Engineer: The target is a gamma-glutamylcyclotransferase AIG2-like domain-containing protein from Actinomycetota.

Target sequence: MPEVSLFVYGTLKRGQPNHAALCRGYLRAERAAVRGRLFALPAGYPALVVREEDVLAAGTPDPLADAALQERAGRRPLPEPRKPLVRGELYVFGDPARRLPELDAFEGFRPGGESLYVRVLVPVLTPSGTVPAWAYAMPGPPPEGRPLPGGAWPP

Starting binder: QSIEEYIKEIIEVLAKDPTPENKQIIKKLEKILDNPKMSYKDLSKEMIKIGKLIDKYVKDEIAYVNLDRILRQLFFEIDKAIRREANQ

Modelled complex:
Amino acid sequence: MPEVSLFVYGTLKRGQPNHAALCRGYLRAERAAVRGRLFALPAGYPALVVREEDVLAAGTPDPLADAALQERAGRRPLPEPRKPLVRGELYVFGDPARRLPELDAFEGFRPGGESLYVRVLVPVLTPSGTVPAWAYAMPGPPPEGRPLPGGAWPP
Amino acid sequence: QSIEEYIKEIIEVLAKDPTPENKQIIKKLEKILDNPKMSYKDLSKEMIKIGKLIDKYVKDEIAYVNLDRILRQLFFEIDKAIRREANQ
């Protein structure tokens, strides 16, 4: 059965306002971290920025193709993410064909178009090792963003 | 979708549960719509205040997620409009 993994670092985390609606029915969850920089936006949600070198794949309009990209990336050892680290949670979902379009719509990811967040596949550090997972990131530091050097939101 | 259309969409979601608090938020949004000369920077500040009221008073999880999604798209459009003005 195809699965998709999502690294969350903001309002989708356990205890945060969008968790119950958007992370319902996950198969597994664990603490996790990615290499990147974190910013707080004035509107009350964070933005992750990752290095281009850490992007294993870009999200596509085809959620089953994206699940396959993740699975293929997991067949090879991935480099352990180094500092600076953004702390969050890794969620594994079934049914990528339903789950990814729902998450993409919420996050404003529009493949081939103008996106609020882009969805990228990145190495994610977990207690059991480094795995590939999707994350919603911004292409660069947001102009109104305040850096969060501790790598956690809320700070 | 235009900034006005996003604001009207927020009003529509709030109107489905017309608590006194949601009605007050709607009144504030209607005043914003009635002020077409408001700068985009001032609009952003007013919409941040609206987001805080939504955080405080909207308890239904599905309504909250829908409102948060619409607000994020609205802020994205406001930020683009601010940048377009700055580049002129």

Analyst: All structures and outcomes here are computed predictions, untested by experiment.

Engineer: What does the binder edit F76H do?

Analyst: F76, on helix 4, rests against the target's loop residues E114, S115 and L116. The edit is predicted to destabilize the complex greatly. No reliable binding arrangement emerges, perhaps because the smaller, more polar ring covers that loop poorly. The starting design remains the running best.

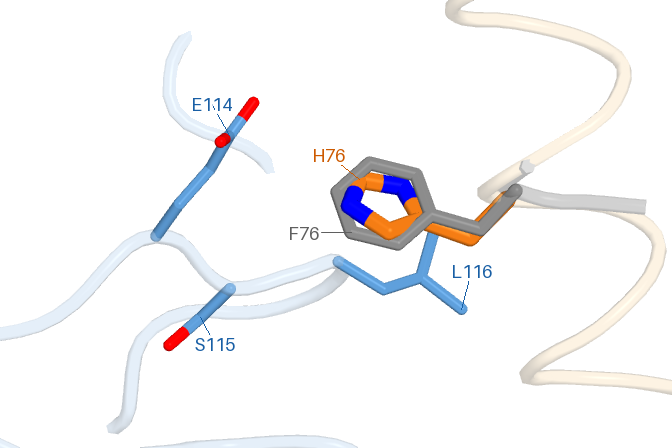
F76H is shown with the old side chain gray, the new one orange, and target residues E114, S115 and L116 blue. Throughout, dashed lines are the polar contacts of just the one model drawn; only those that persist from model to model count as bonds in the text.

Engineer: What about V65A, on the same helix?

Analyst: V65 sits against the target's N18, A21, L22 and F106. This design is a better predicted binder and becomes the running best. Alanine only grazes those residues, while the binder's E61 gains contact with target A20. A smaller side chain may let the helix settle more comfortably.

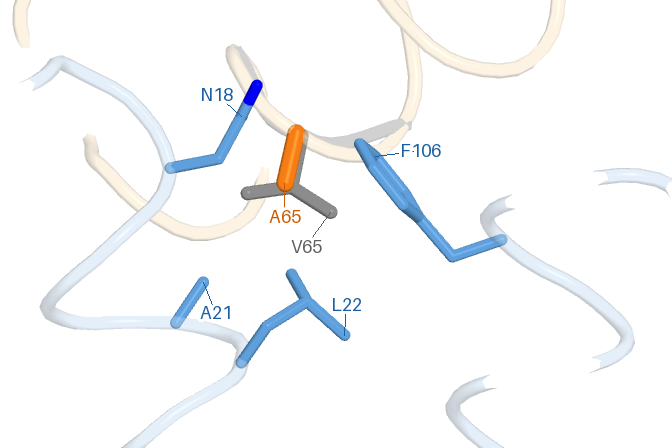
V65A is shown with target residues N18, A21, L22 and F106.

Engineer: With A65 carried forward, how does I48L fare?

Analyst: I48, on helix 3, touches the target's P42. Leucine makes a much poorer predicted binder, so I48 stays. L48 reaches target P42 and A43, but the binder's Y64 loses contact with target N18. The different branching may shift how the binder sits.

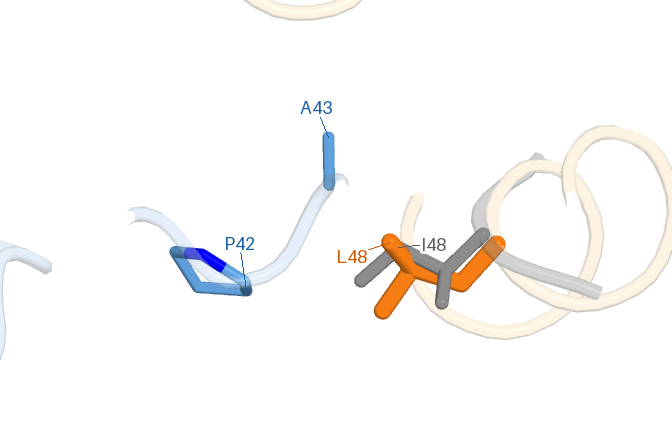
I48L appears beside target residues P42 and A43.

Engineer: And A65L?

Analyst: A65 lightly brushes the target's N18, A21, L22 and F106. Leucine is predicted to destabilize the complex severely and is dropped. The binder's placement becomes uncertain, suggesting that this partly hydrophobic patch lacks room for a larger side chain.

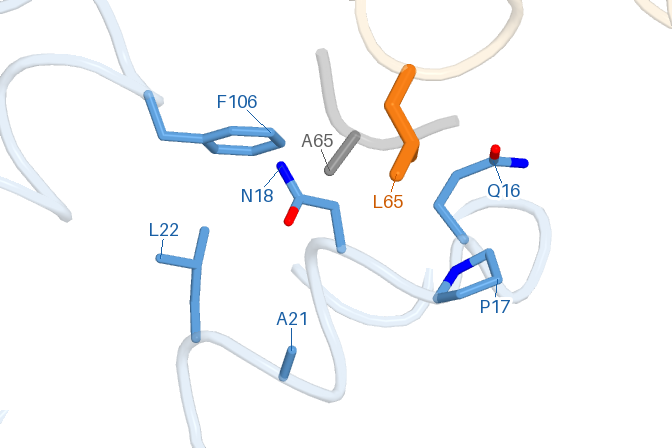
A65L is shown among target residues Q16, P17, N18, A21, L22 and F106.

Engineer: What happens with a polar residue there, A65Q?

Analyst: This replaces the same faint alanine contacts, and the design is a far poorer predicted binder. It has no dependable docking position. Glutamine can form hydrogen bonds, but its length probably crowds the site. A65 stays.

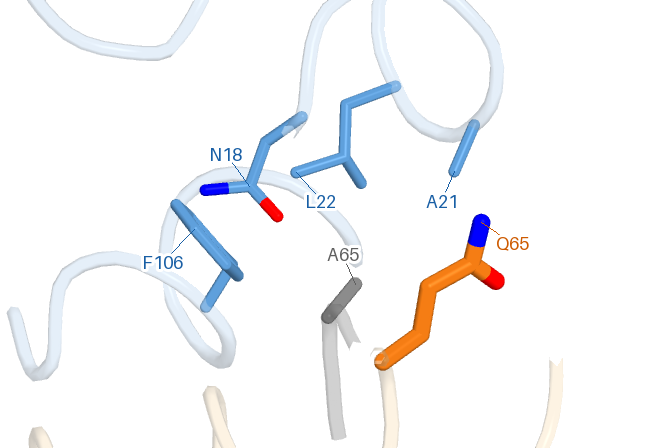
A65Q appears with target residues N18, A21, L22 and F106.

Engineer: How about I62F?

Analyst: I62, on helix 4, just reaches the target's A21. Predicted binding is essentially unchanged, so the running best keeps isoleucine. Phenylalanine lies against target A21 and R24, but the added contact brings no evident benefit.

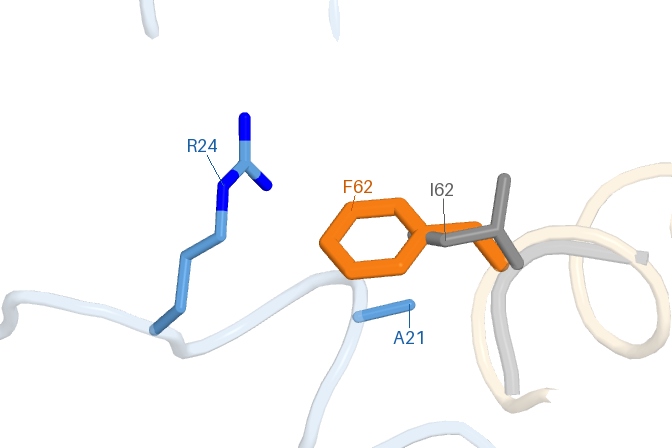
I62F is drawn beside target residues A21 and R24.

Engineer: What does R69I do?

Analyst: R69, on helix 4, lies against the target's F106. A large destabilization of the complex is predicted, and R69 is retained. The variant cannot be placed reliably. Arginine's long, flexible side chain may cover the aromatic ring in a way that short, branched isoleucine cannot.

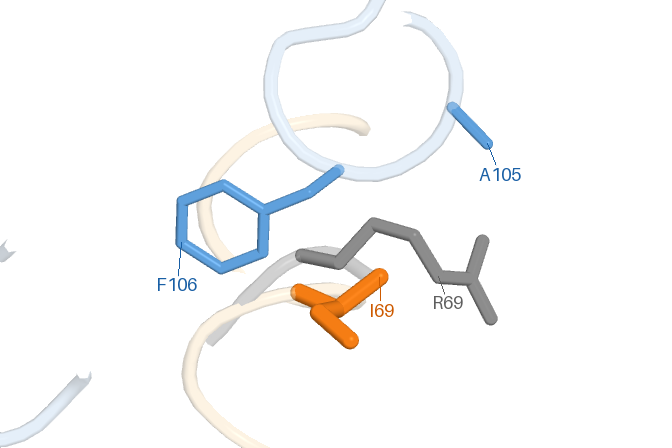
R69I is shown with target residues A105 and F106.

Engineer: And F76Y?

Analyst: F76 covers the target's E114, S115 and L116. With tyrosine, the design is a much poorer predicted binder and is set aside. Its docking is unresolved, though the added hydroxyl may be awkward to accommodate against this loop.

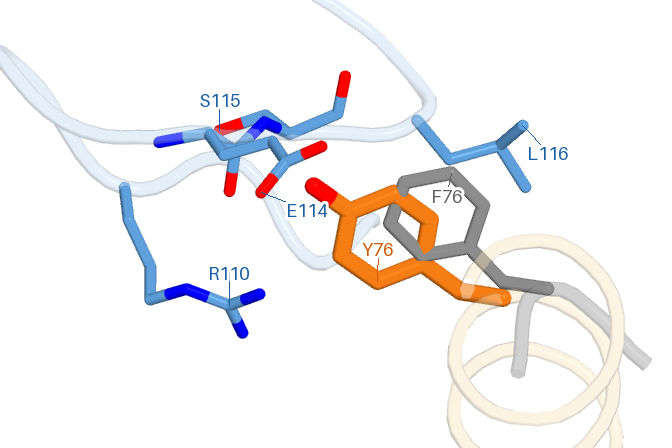
F76Y appears with target residues R110, E114, S115 and L116.

Engineer: What comes of reversing a charge with R72E?

Analyst: R72, on helix 4, hydrogen-bonds to the target's T11, contacts Y45 and F106, and forms a salt bridge with E107. Glutamate is predicted to destabilize the complex greatly. No trustworthy arrangement results, plausibly because it lacks arginine's reach and brings negative charge toward target E107. R72 stays.

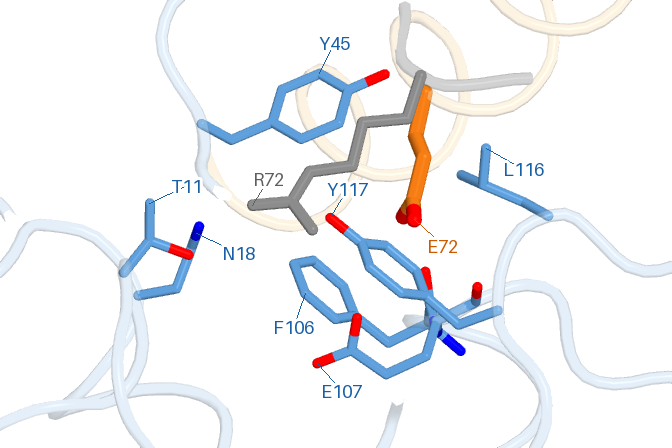
R72E is overlaid on the earlier design's pose, with target residues including T11, Y45, F106 and E107.

Engineer: How does A65Y fare?

Analyst: Alanine only skims the target's N18, A21, L22 and F106. Tyrosine gives a far poorer predicted binder, so A65 remains. The binding geometry is uncertain, but crowding would explain this result along with those for leucine, glutamine and valine.

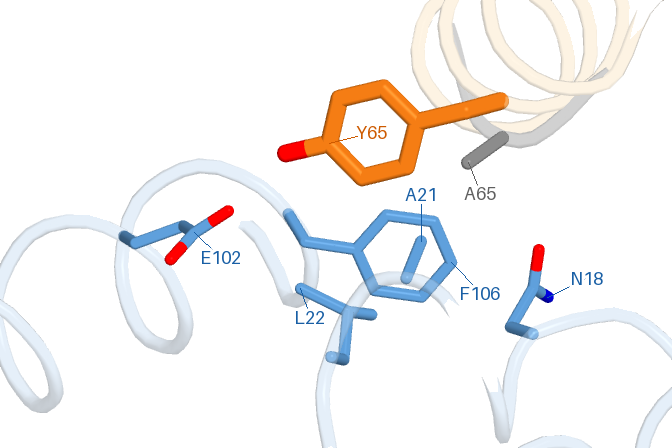
A65Y is drawn among target residues N18, A21, L22, E102 and F106.

Engineer: What about K80R?

Analyst: K80, on helix 4, touches the target's E114 and forms a salt bridge with it. The edit is predicted to destabilize the complex sharply and is discarded. There is no reliable bound structure, and since arginine keeps the positive charge, the contacts do not explain so large a loss.

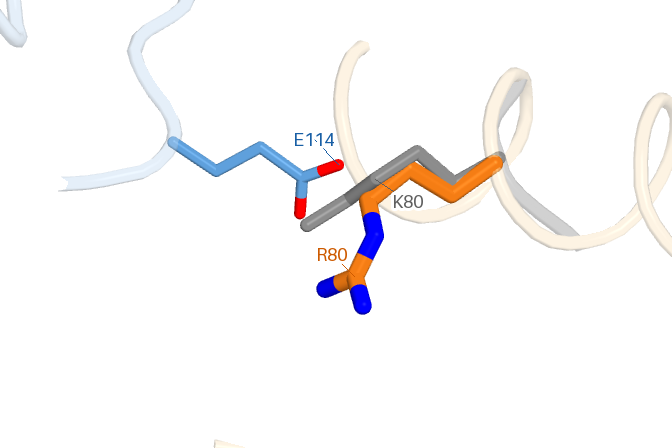
K80R is shown beside target residue E114.

Engineer: And Y64I?

Analyst: Y64, on helix 4, leans on the target's P17 and N18. This design is a poorer predicted binder, so tyrosine stays. Isoleucine hardly reaches either residue, suggesting that the broad ring supplies useful packing.

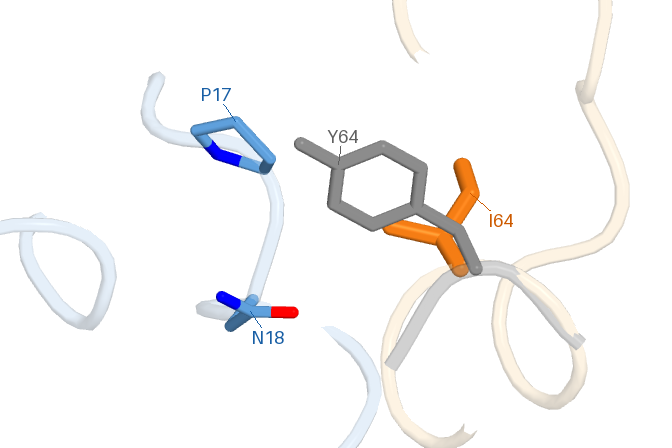
Y64I appears with target residues P17 and N18.

Engineer: What does Y64W do?

Analyst: It replaces the same ring against target P17 and N18. The complex is predicted to be strongly destabilized, and Y64 is kept. The binder has no well-defined placement; tryptophan's larger ring system may not fit where tyrosine does.

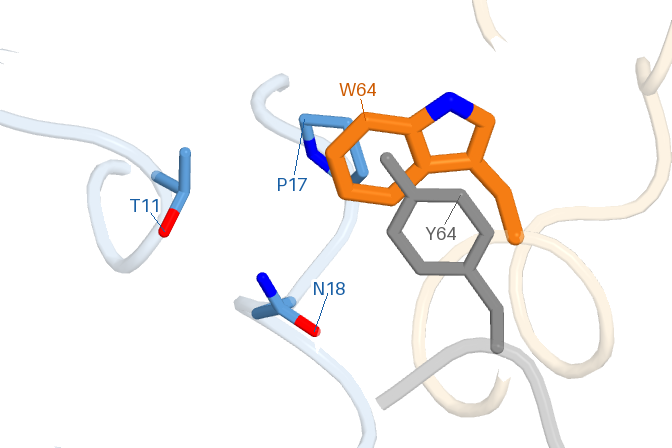
Y64W is drawn with target residues T11, P17 and N18.

Engineer: How about G51K?

Analyst: G51, on helix 3, has no consistent contact with the target. Lysine is predicted to stabilize the complex, making this design the running best. K51 rests on target A43 and hydrogen-bonds to its backbone. That probably adds an anchor, and replacing flexible glycine may also steady the helix.

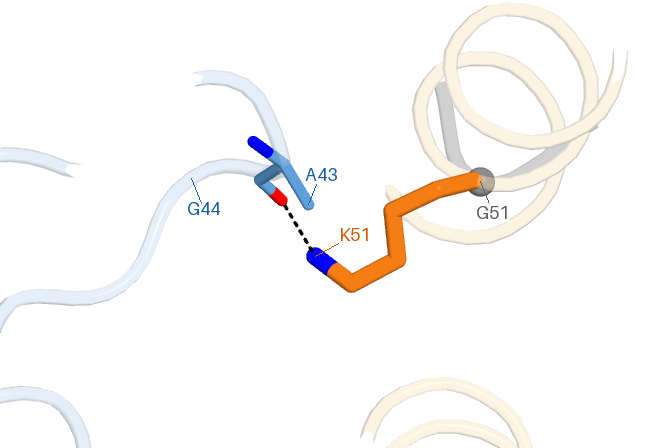
G51K is shown beside target residues A43 and G44.

Engineer: With A65 and K51 in place, what does E61N do?

Analyst: E61, on helix 4, touches the target's A20. Predicted binding stays about level, and E61 is retained. Asparagine makes the same contact, so the negative charge seems unimportant here.

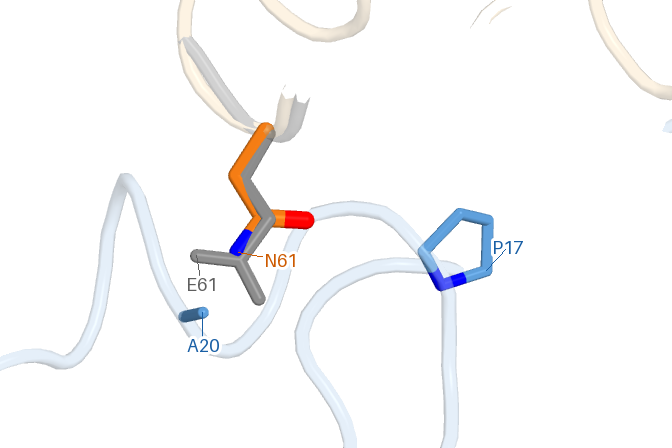
E61N appears with target residues P17 and A20.

Engineer: How does F76Y fare on this running best?

Analyst: F76 still lies against target E114, S115 and L116. The result is a poorer predicted binder, so phenylalanine stays. This time tyrosine keeps those contacts and adds a hydrogen bond to the backbone of target S115. That bond may not repay the cost of taking the hydroxyl out of water.

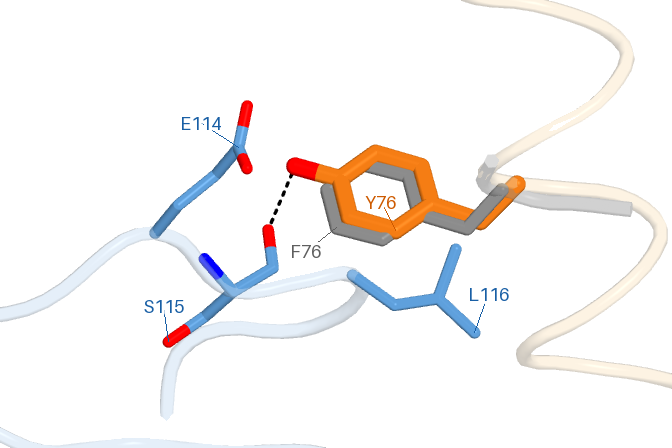
F76Y is drawn with target residues E114, S115 and L116.

Engineer: And R72Y?

Analyst: R72 hydrogen-bonds to target T11, lies against Y45 and F106, and pairs with E107. Tyrosine is predicted to destabilize the complex severely and is not kept. No convincing docking emerges. Like glutamate, it cannot form the salt bridge to target E107, which probably contributes to both losses.

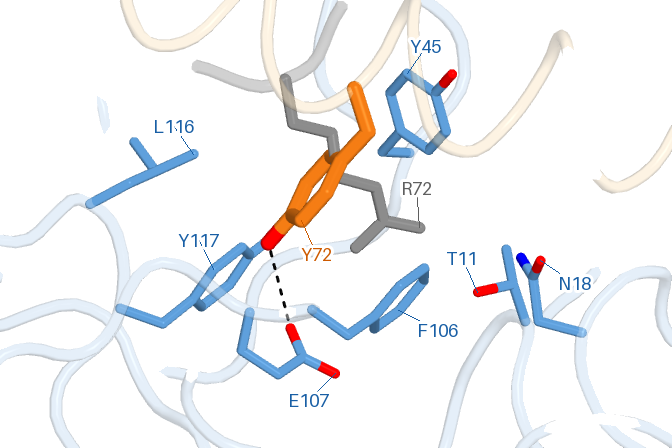
R72Y is shown with target residues including T11, Y45, F106 and E107.

Engineer: Which design is best overall?

Analyst: The one carrying V65A and G51K. It is a far better predicted binder than the start, with a confidently modelled interface.

Its sequence: QSIEEYIKEIIEVLAKDPTPENKQIIKKLEKILDNPKMSYKDLSKEMIKIKKLIDKYVKDEIAYANLDRILRQLFFEIDKAIRREANQ

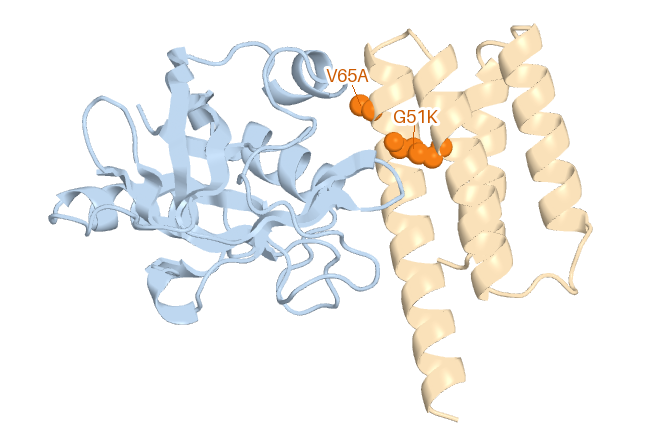
The whole final complex shows the target in pale blue and the binder in pale orange, with the V65A and G51K side chains as orange spheres.

Engineer: What does this target want from a binder?

Analyst: The predictions favor an interface carried mainly by the binder's helix 4. Arginine at 72 links the target's T11, Y45, F106 and E107, and arginine at 69 also covers F106. Phenylalanine at 76 suits the target's E114 to L116 loop, with lysine at 80 pairing with E114. Tyrosine at 64 fits target P17 and N18, while position 65 does best with small alanine. The binder's D68 and Q73 hydrogen-bond to target N18 and R110 respectively, and its F75 touches target A43, though no edit tests these.

On helix 3, the predictions favor isoleucine at 48 and lysine at 51, both against target A43, with the lysine bonding to its backbone. Binder positions 61 and 62 appear more tolerant.

They disfavor bulk at 65, loss of arginine at 69 or 72, more polar rings at 76, and isoleucine or tryptophan at 64. Even the conservative edits I48L and K80R greatly weaken predicted binding, so matching hydrophobicity or charge alone is not enough at those positions.